# Shaping a minibinder against a YlxR family protein

How does a small helical protein grip a surface crowded with arginines? This site on a YlxR family protein from Micrococcaceae mixes those long, positively charged side chains with exposed backbone and a few hydrophobic residues. Covering a polar group costs it its water, and the new contacts have to repay that loss.

Target sequence: MARTTREGGDGARMKLHQQRTCIGCRTITSKNELLRWVLNEGTPLRAVSLDLQGSAFGRGTWTHGTQKCVRQAVQRKAFARAFRSAVDDSQVVQEFTAYEDQLAARQQSGKHDESGSEI

Starting binder, 93 residues: QSFRERIEREINRLMHILQDIFDDIEDLFLRLFYALGGQLTPEETEEYRRRGLLVSEEEKREARRYYNENIRYFENLYRYYYRKYQEAVRLLQ

Here is the predicted structure of the unmutated complex.
Amino acid sequence: MARTTREGGDGARMKLHQQRTCIGCRTITSKNELLRWVLNEGTPLRAVSLDLQGSAFGRGTWTHGTQKCVRQAVQRKAFARAFRSAVDDSQVVQEFTAYEDQLAARQQSGKHDESGSEI
Amino acid sequence: QSFRERIEREINRLMHILQDIFDDIEDLFLRLFYALGGQLTPEETEEYRRRGLLVSEEEKREARRYYNENIRYFENLYRYYYRKYQEAVRLLQ
């Protein structure tokens, strides 16, 4: 796997492995800033669902974890384009909103441990 | 931990590595697709023009070179780990 490039091959290959394209805004960025969406092949409608663990097998695509990029991806039919097939993206915005609500709830329940030094 | 449990854990690890490489390959294609104009709708083309995101001929050449230089690397990497996966599966049979 070691191949020499001008930019020091390990760094360039690591950057490739760590980056994905957001289909909402088409910007290439770090995987750590993106959410993975998968096509749920177990349904007749091929539903798009959020893959928070990053462990779901199958074809995946990526968006920024923002309402703007998630809504743009749905509005622009970007999931169907990325999966190169008809898909059911009708629940994508609702799933993302539920995820945001869960994050907010977790931060609130953890507040007592971190507020001891707040001034 | 038994030999069988270690092999099963190794198979699961290899499946995730293979999935990640598959995602790399799909993203490499998606980058090229977008760089070459990617079947943009008229609305998307207008938005890209307004944002200064339309690509030059030089950028298109760079995108093709980038794809060609990297696609074989990822395909070879996938084949390498796929052979490891097949060997591990055989050990459970």

All structures and effects described here are computed rather than measured. The binder lays helix 1 across the site, with further contacts from the following loop, helix 2 and helix 3. Each step alters the current lead, the best design so far, and is compared with it.

## 1. E to Q at position 26

Binder E26, on helix 1, forms salt bridges with target R59 and R84. As long as this change is included, the binder is predicted to underperform the current lead, so E26 stays.

Q26 hydrogen-bonds to target R84 and the backbone of target A82, but both salt bridges are gone. Glutamine is nearly the same size as glutamate, which suggests that the charge is what matters here.

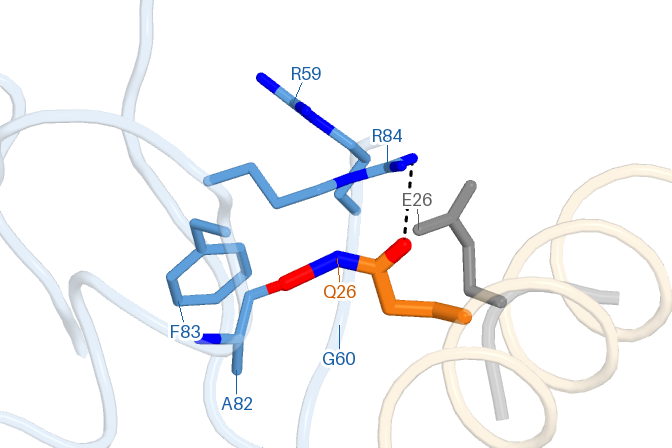
E to Q at binder position 26 near target R59, A82 and R84, with the old side chain gray, the new one orange and target residues blue. Throughout, dashed lines are the polar contacts of just the one model drawn; the text goes by what most predictions agree on, which may be fewer bonds.

## 2. D to Q at position 23, Y to I at position 81

Binder D23, on helix 1, pairs with target R36, while Y81 on helix 3 has no lasting target contact. Following these changes, the binder is expected to bind far more weakly, and neither is kept.

The variant cannot be placed reliably on the target. Losing the salt bridge is the likelier cause, although Y81 could be supporting the binder's own fold.

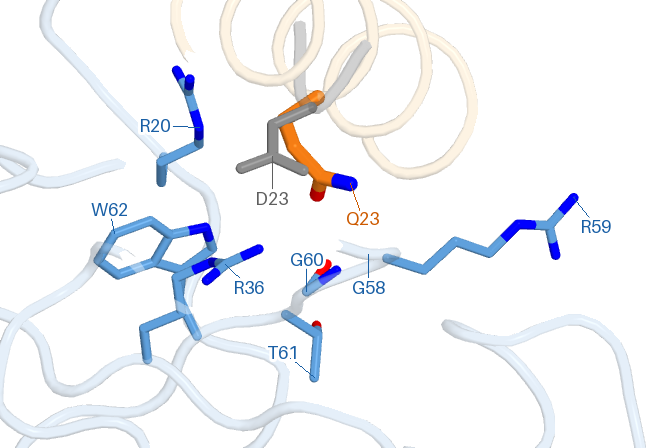
D to Q at binder position 23, near target R20, R36 and W62.

## 3. Y to E at position 34, F to M at position 74

Binder Y34, late in helix 1, rests against target T21 and R26. F74, on helix 3, covers target L16 and H17. Probably, this pair leaves the modelled binder binding far less tightly, so the lead stands.

No trustworthy arrangement emerges. Removing two aromatic rings may loosen two separate patches, but their shares of the loss are unknown.

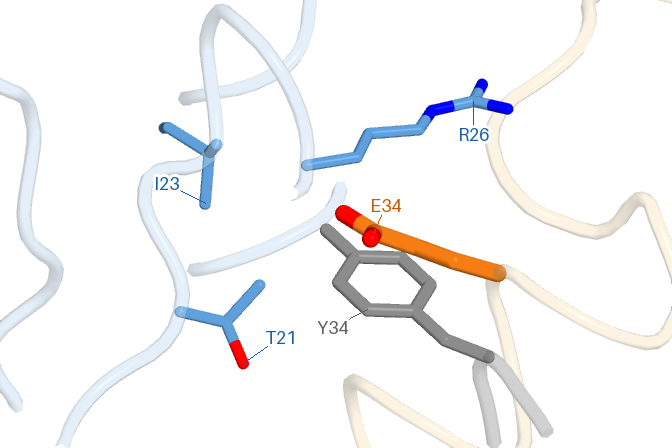
Y to E at binder position 34, beside target T21, I23 and R26.

## 4. F to I at position 22, E to M at position 44, N to D at position 70

Binder F22 on helix 1 grazes target R59, and E44 on helix 2 forms a salt bridge with target R76. N70 on helix 3 hydrogen-bonds to target R13 and touches target L16. If the binder takes on these changes, its predicted engagement will likely be impaired. All three are dropped.

D70 gains a salt bridge with target R13 and still touches L16. However, I22 has no steady partner, M44 only brushes target R76, and binder D20 loses its bonds to target R20 and K31. The losses plausibly outweigh the new charge pair.

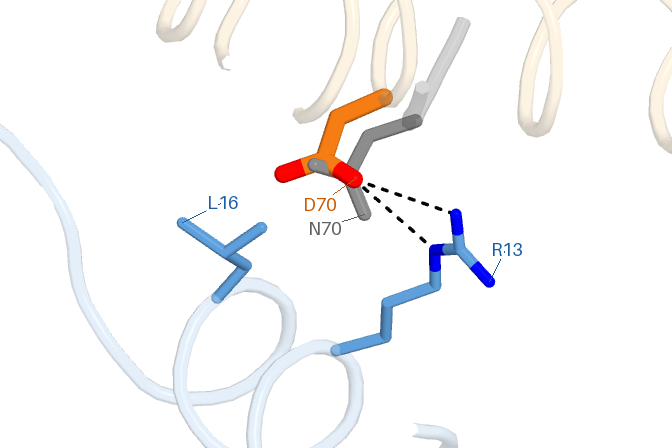
N to D at binder position 70, with target R13 and L16.

## 5. D to H at position 27

Binder D27, on helix 1, lies against target R20 and hydrogen-bonds to both the backbone and side chain of target T21. The resulting binder is predicted to be far looser than the current lead, so D27 is retained.

No dependable complex is found, and this change alone is responsible. A compact carboxylate can accept hydrogen bonds from a backbone amide and a hydroxyl together, a geometry that the bulkier histidine probably cannot reproduce.

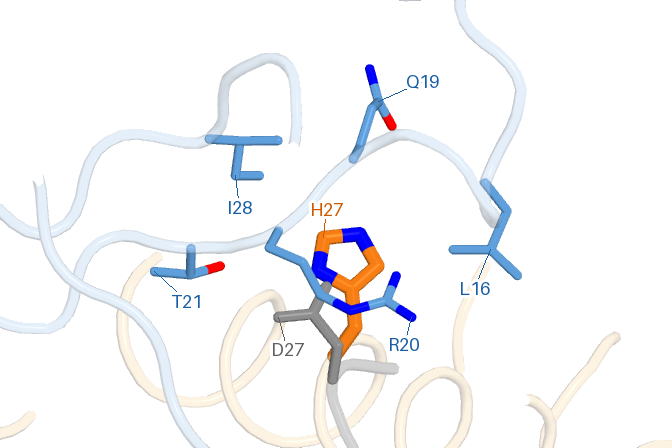
D to H at binder position 27, facing target Q19, R20 and T21.

## 6. Y to W at position 34, Y to E at position 73

Binder Y34 contacts target T21 and R26, and Y73 on helix 3 leans on target R13. Computed affinity following these changes turns out lower, and the lead keeps both tyrosines.

W34 holds the old contacts and also reaches target I23. E73 finds no steady partner, binder N70 loses target R13 and L16, and binder R51 comes near the like-charged target R76. A looser helix 3 is one plausible cause, though neither change is tested alone.

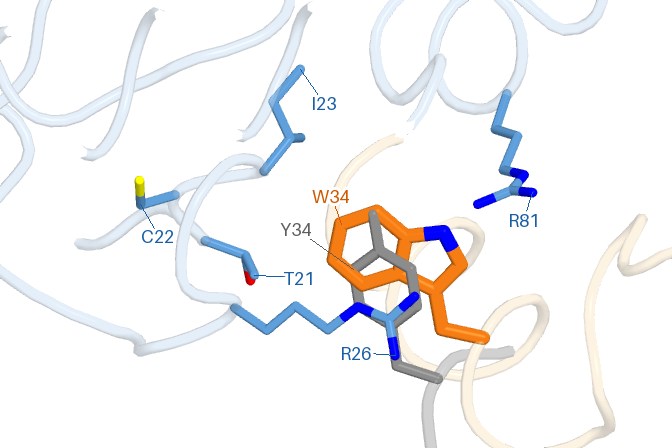
Y to W at binder position 34, among target T21, I23 and R26.

## 7. Q to E at position 19, D to W at position 27, R to I at position 31

All three sit on helix 1. Binder Q19 touches target F57 and bonds to the backbone of target G58, D27 holds target R20 and T21, and R31 lies against target I28. As long as these changes are included, the binder is expected to fall far short of the current lead. None carries forward.

Its position on the target is uncertain. Given step 5, forcing tryptophan into position 27 could be enough to explain the loss.

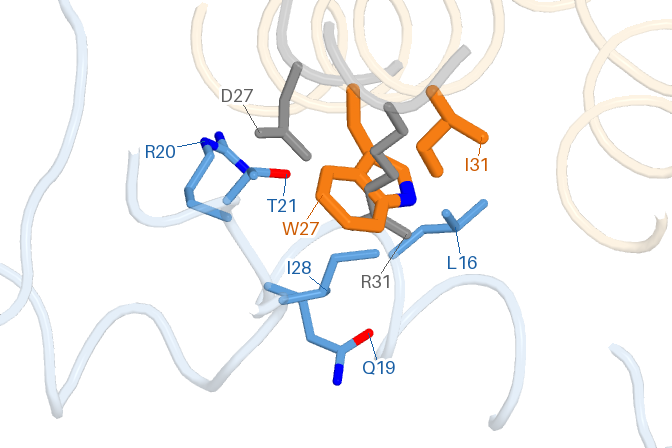
D to W at binder position 27 and R to I at position 31, overlaid on the earlier design's pose beside target R20, T21 and I28.

## 8. L to R at position 32, L to K at position 40

Binder L32, on helix 1, makes no consistent target contact, while L40, in the following loop, rests on target R26. Following these changes, the binder is predicted to bind more strongly and becomes the current lead.

R32 also lacks a steady partner, and K40 puts a positive charge near target R26, which would normally repel it. The contacts do not explain the gain, and neither change can be credited alone.

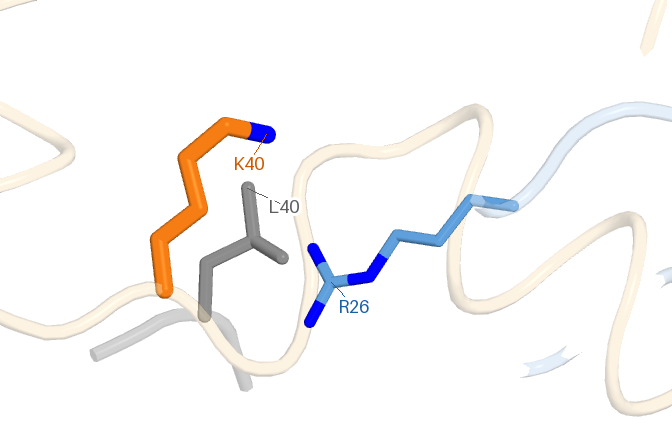
L to K at binder position 40, next to target R26.

## 9. Y to M at position 34

Binder Y34 still lies against target T21 and R26. Probably, methionine leaves the modelled binder binding more tightly, and M34 joins R32 and K40 in the lead.

M34 keeps both partners. Elsewhere, binder L28 meets target L16, binder R31 bonds to the backbone of target Q19, and K40 is no longer close to target R26, although binder D20 loses its salt bridge to target K31. The flexible side chain may let helix 1 settle more comfortably in this design.

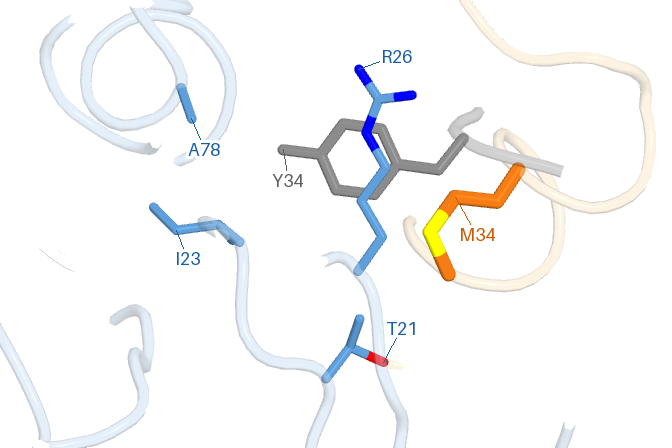
Y to M at binder position 34, with target T21, I23 and R26.

## 10. D to L at position 27, F to Y at position 33

Binder D27 touches target R20 and hydrogen-bonds to target T21. F33, farther along helix 1, has no regular partner. If the binder takes on both changes, its predicted engagement will likely be severely impaired, so the lead is unchanged.

No reliable placement results. Leucine resembles aspartate in shape, but its side chain has neither charge nor hydrogen-bonding ability. Position 27 therefore appears to need polar chemistry as well as modest size, though Y33 may contribute to the loss.

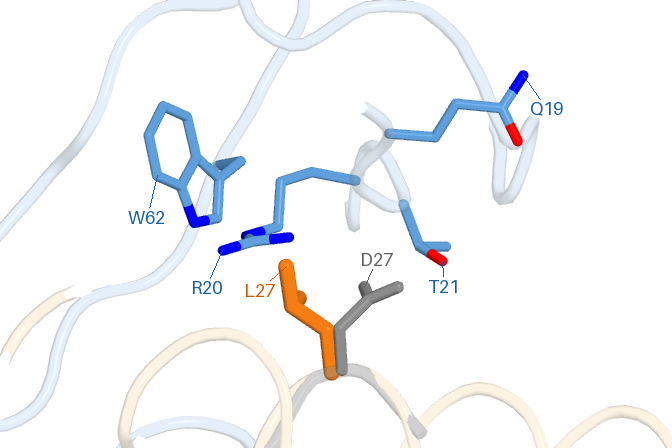
D to L at binder position 27, overlaid on the earlier design's pose near target R20, T21 and W62.

## 11. F to D at position 22

In the current lead, binder F22 lies against target R59. With aspartate under evaluation, the result is predicted to be a looser binder than the lead, and F22 stays.

D22 only skims target R59 and forms no salt bridge. A ring can lie along an arginine's flat head, whereas a short acid probably cannot reach it well from here.

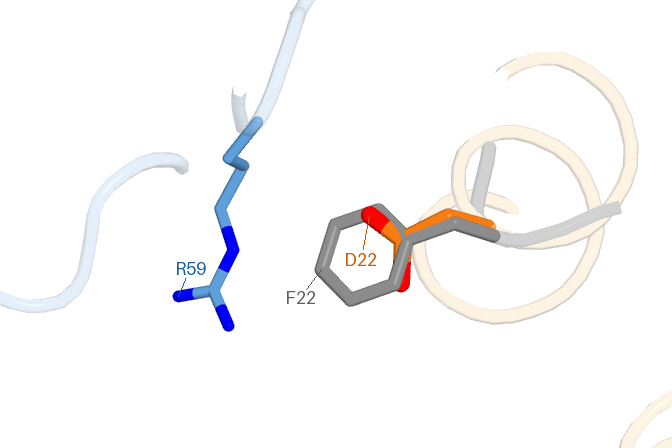
F to D at binder position 22, beside target R59.

## 12. D to Y at position 23, Y to T at position 66

Binder D23 pairs with target R36, and Y66 on helix 3 lightly touches target L16. Computed affinity following these changes turns out far lower, and both are discarded.

The complex is too uncertain to read contacts from. As in step 2, removing D23 accompanies a large loss. That points to its salt bridge, although a second change is present both times.

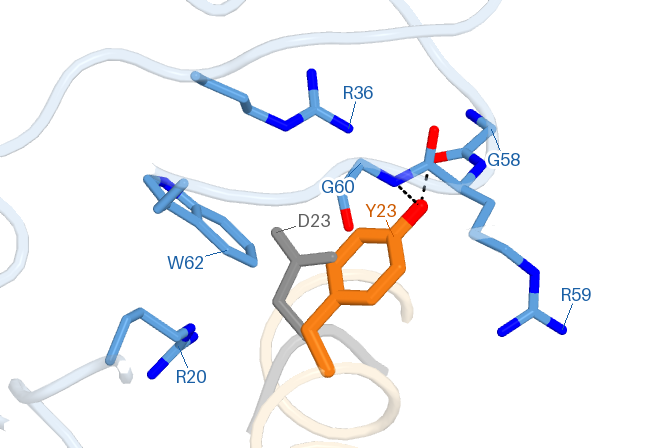
D to Y at binder position 23, near target R20, R36 and W62.

## 13. E to D at position 62, Y to E at position 67, F to V at position 74

Of these helix 3 residues, only F74 steadily contacts the target, at R13 and L16. As long as these changes are included, the binder is predicted to trail the current lead by a wide margin. None is adopted.

The variant has no convincing docked position. Valine may be too short to replace the ring, and it also favors helices less. The other two changes could disturb the binder's fold.

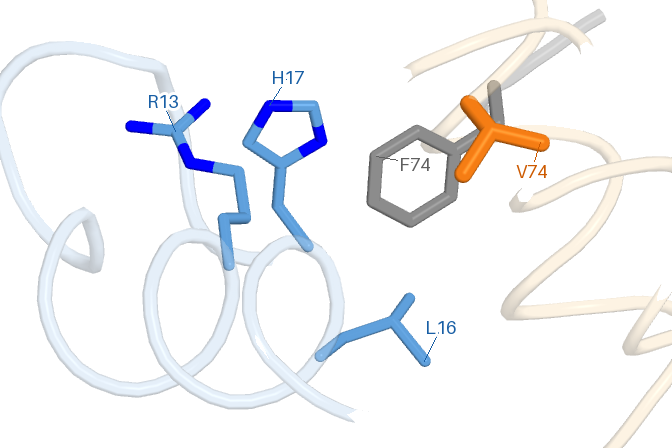
F to V at binder position 74, facing target R13, L16 and H17.

## 14. Y to L at position 66, Y to D at position 73, F to Y at position 74

Binder Y66 grazes target L16, Y73 rests on target R13, and F74 touches both. Following these changes, the binder is expected to bind far more weakly, so the lead remains.

D73 forms a salt bridge with target R13, Y74 keeps the old contacts and bonds to that arginine's backbone, and L66 brushes target M1. Yet the binder shifts: its H16 leaves target F57, and its R31 and N70 lose their hydrogen bonds. The local gains seem to cost it the wider fit.

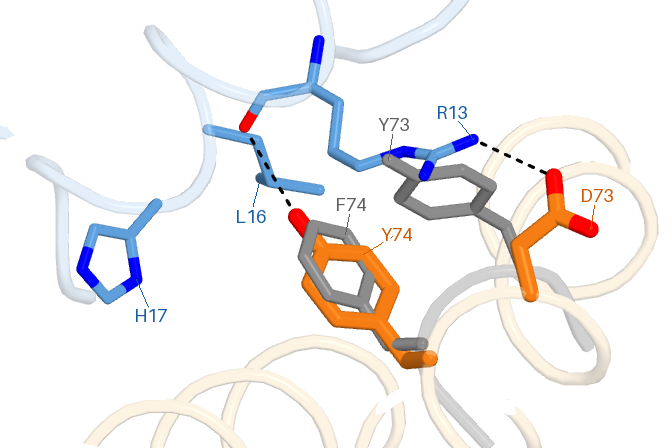
F to Y at binder position 74 and Y to D at position 73, with target R13, L16 and H17.

## 15. L to V at position 28

Binder L28, on helix 1, nestles against target L16. Probably, valine leaves the modelled binder binding far less tightly, and L28 is kept.

V28 has no steady target contact, and the binder shifts. Its N70 and F74 also lose target L16, and its R31 loses the backbone of target Q19, though binder E44 pairs with target R76. Leucine's extra reach may hold together a hydrophobic cluster shared by helices 1 and 3.

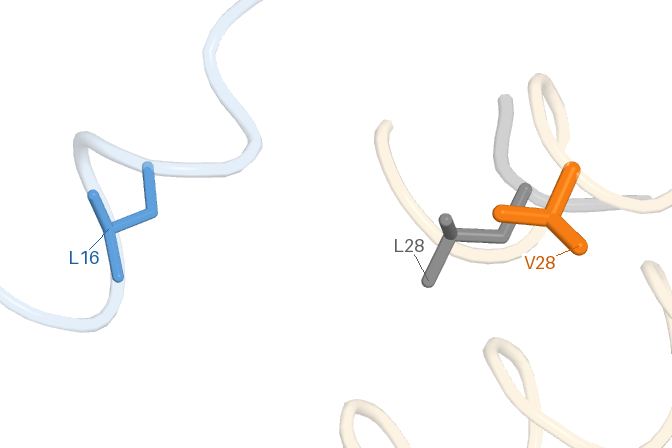
L to V at binder position 28, next to target L16.

## 16. M to Y at position 34, K to D at position 40, V to P at position 55

Binder M34 contacts target T21 and R26, while loop residues K40 and V55 have no steady target partners. Computed affinity following these changes turns out higher, and all three enter the lead.

D40 forms a salt bridge with target R26 and touches target R76. Y34 rests on target R26, which also gains a hydrogen bond from binder Q39 and a salt bridge from binder E44. P55 has no lasting contact but may stiffen its loop. Surrounding that arginine is the likely benefit, though no change is isolated.

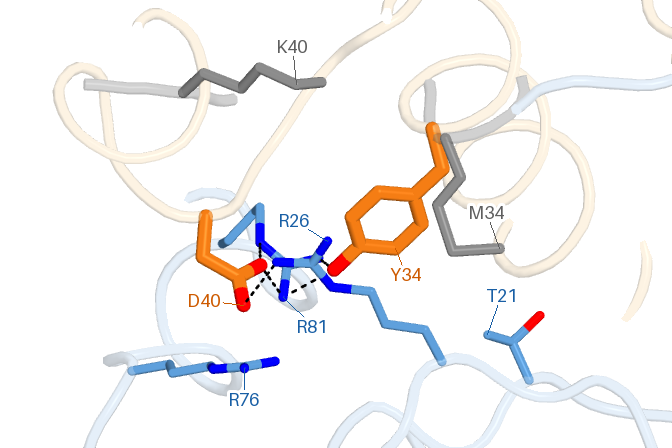
M to Y at binder position 34 and K to D at position 40, among target T21, R26, R76 and R81.

## What this target wants from a binder

The best design overall comes from step 16: QSFRERIEREINRLMHILQDIFDDIEDLFLRRFYALGGQDTPEETEEYRRRGLLPSEEEKREARRYYNENIRYFENLYRYYYRKYQEAVRLLQ

It is predicted to bind far better than the start, with a confidently modelled interface. Its net changes are L to R at position 32, L to D at position 40 and V to P at position 55.

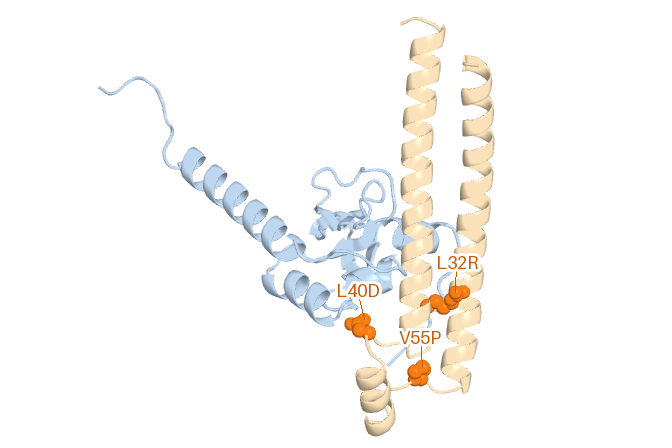
The whole final complex, with the target pale blue, the binder pale orange and side chains that differ from the start as orange spheres.

The predictions favor precisely placed acids on binder helix 1: D23 for target R36, E26 for target R84 and D27 for target T21. Binder D24 also pairs with target R20, and binder M15, H16 and Q19 cover target F57, though none of these four is tested alone.

They also favor hydrophobic side chains with enough reach: binder L28 and F74 around target L16, Y73 along target R13, and F22 against target R59. Near target R26, the preferred combination is binder Y34 with acids at positions 40 and 44, although methionine beats tyrosine at position 34 when position 40 is lysine.

The predictions argue against removing the helix 1 acids, shortening L28, or trading aromatic contacts for acids simply because an arginine is nearby. An added charge appears to help only where it reaches its partner and leaves the surrounding fit intact.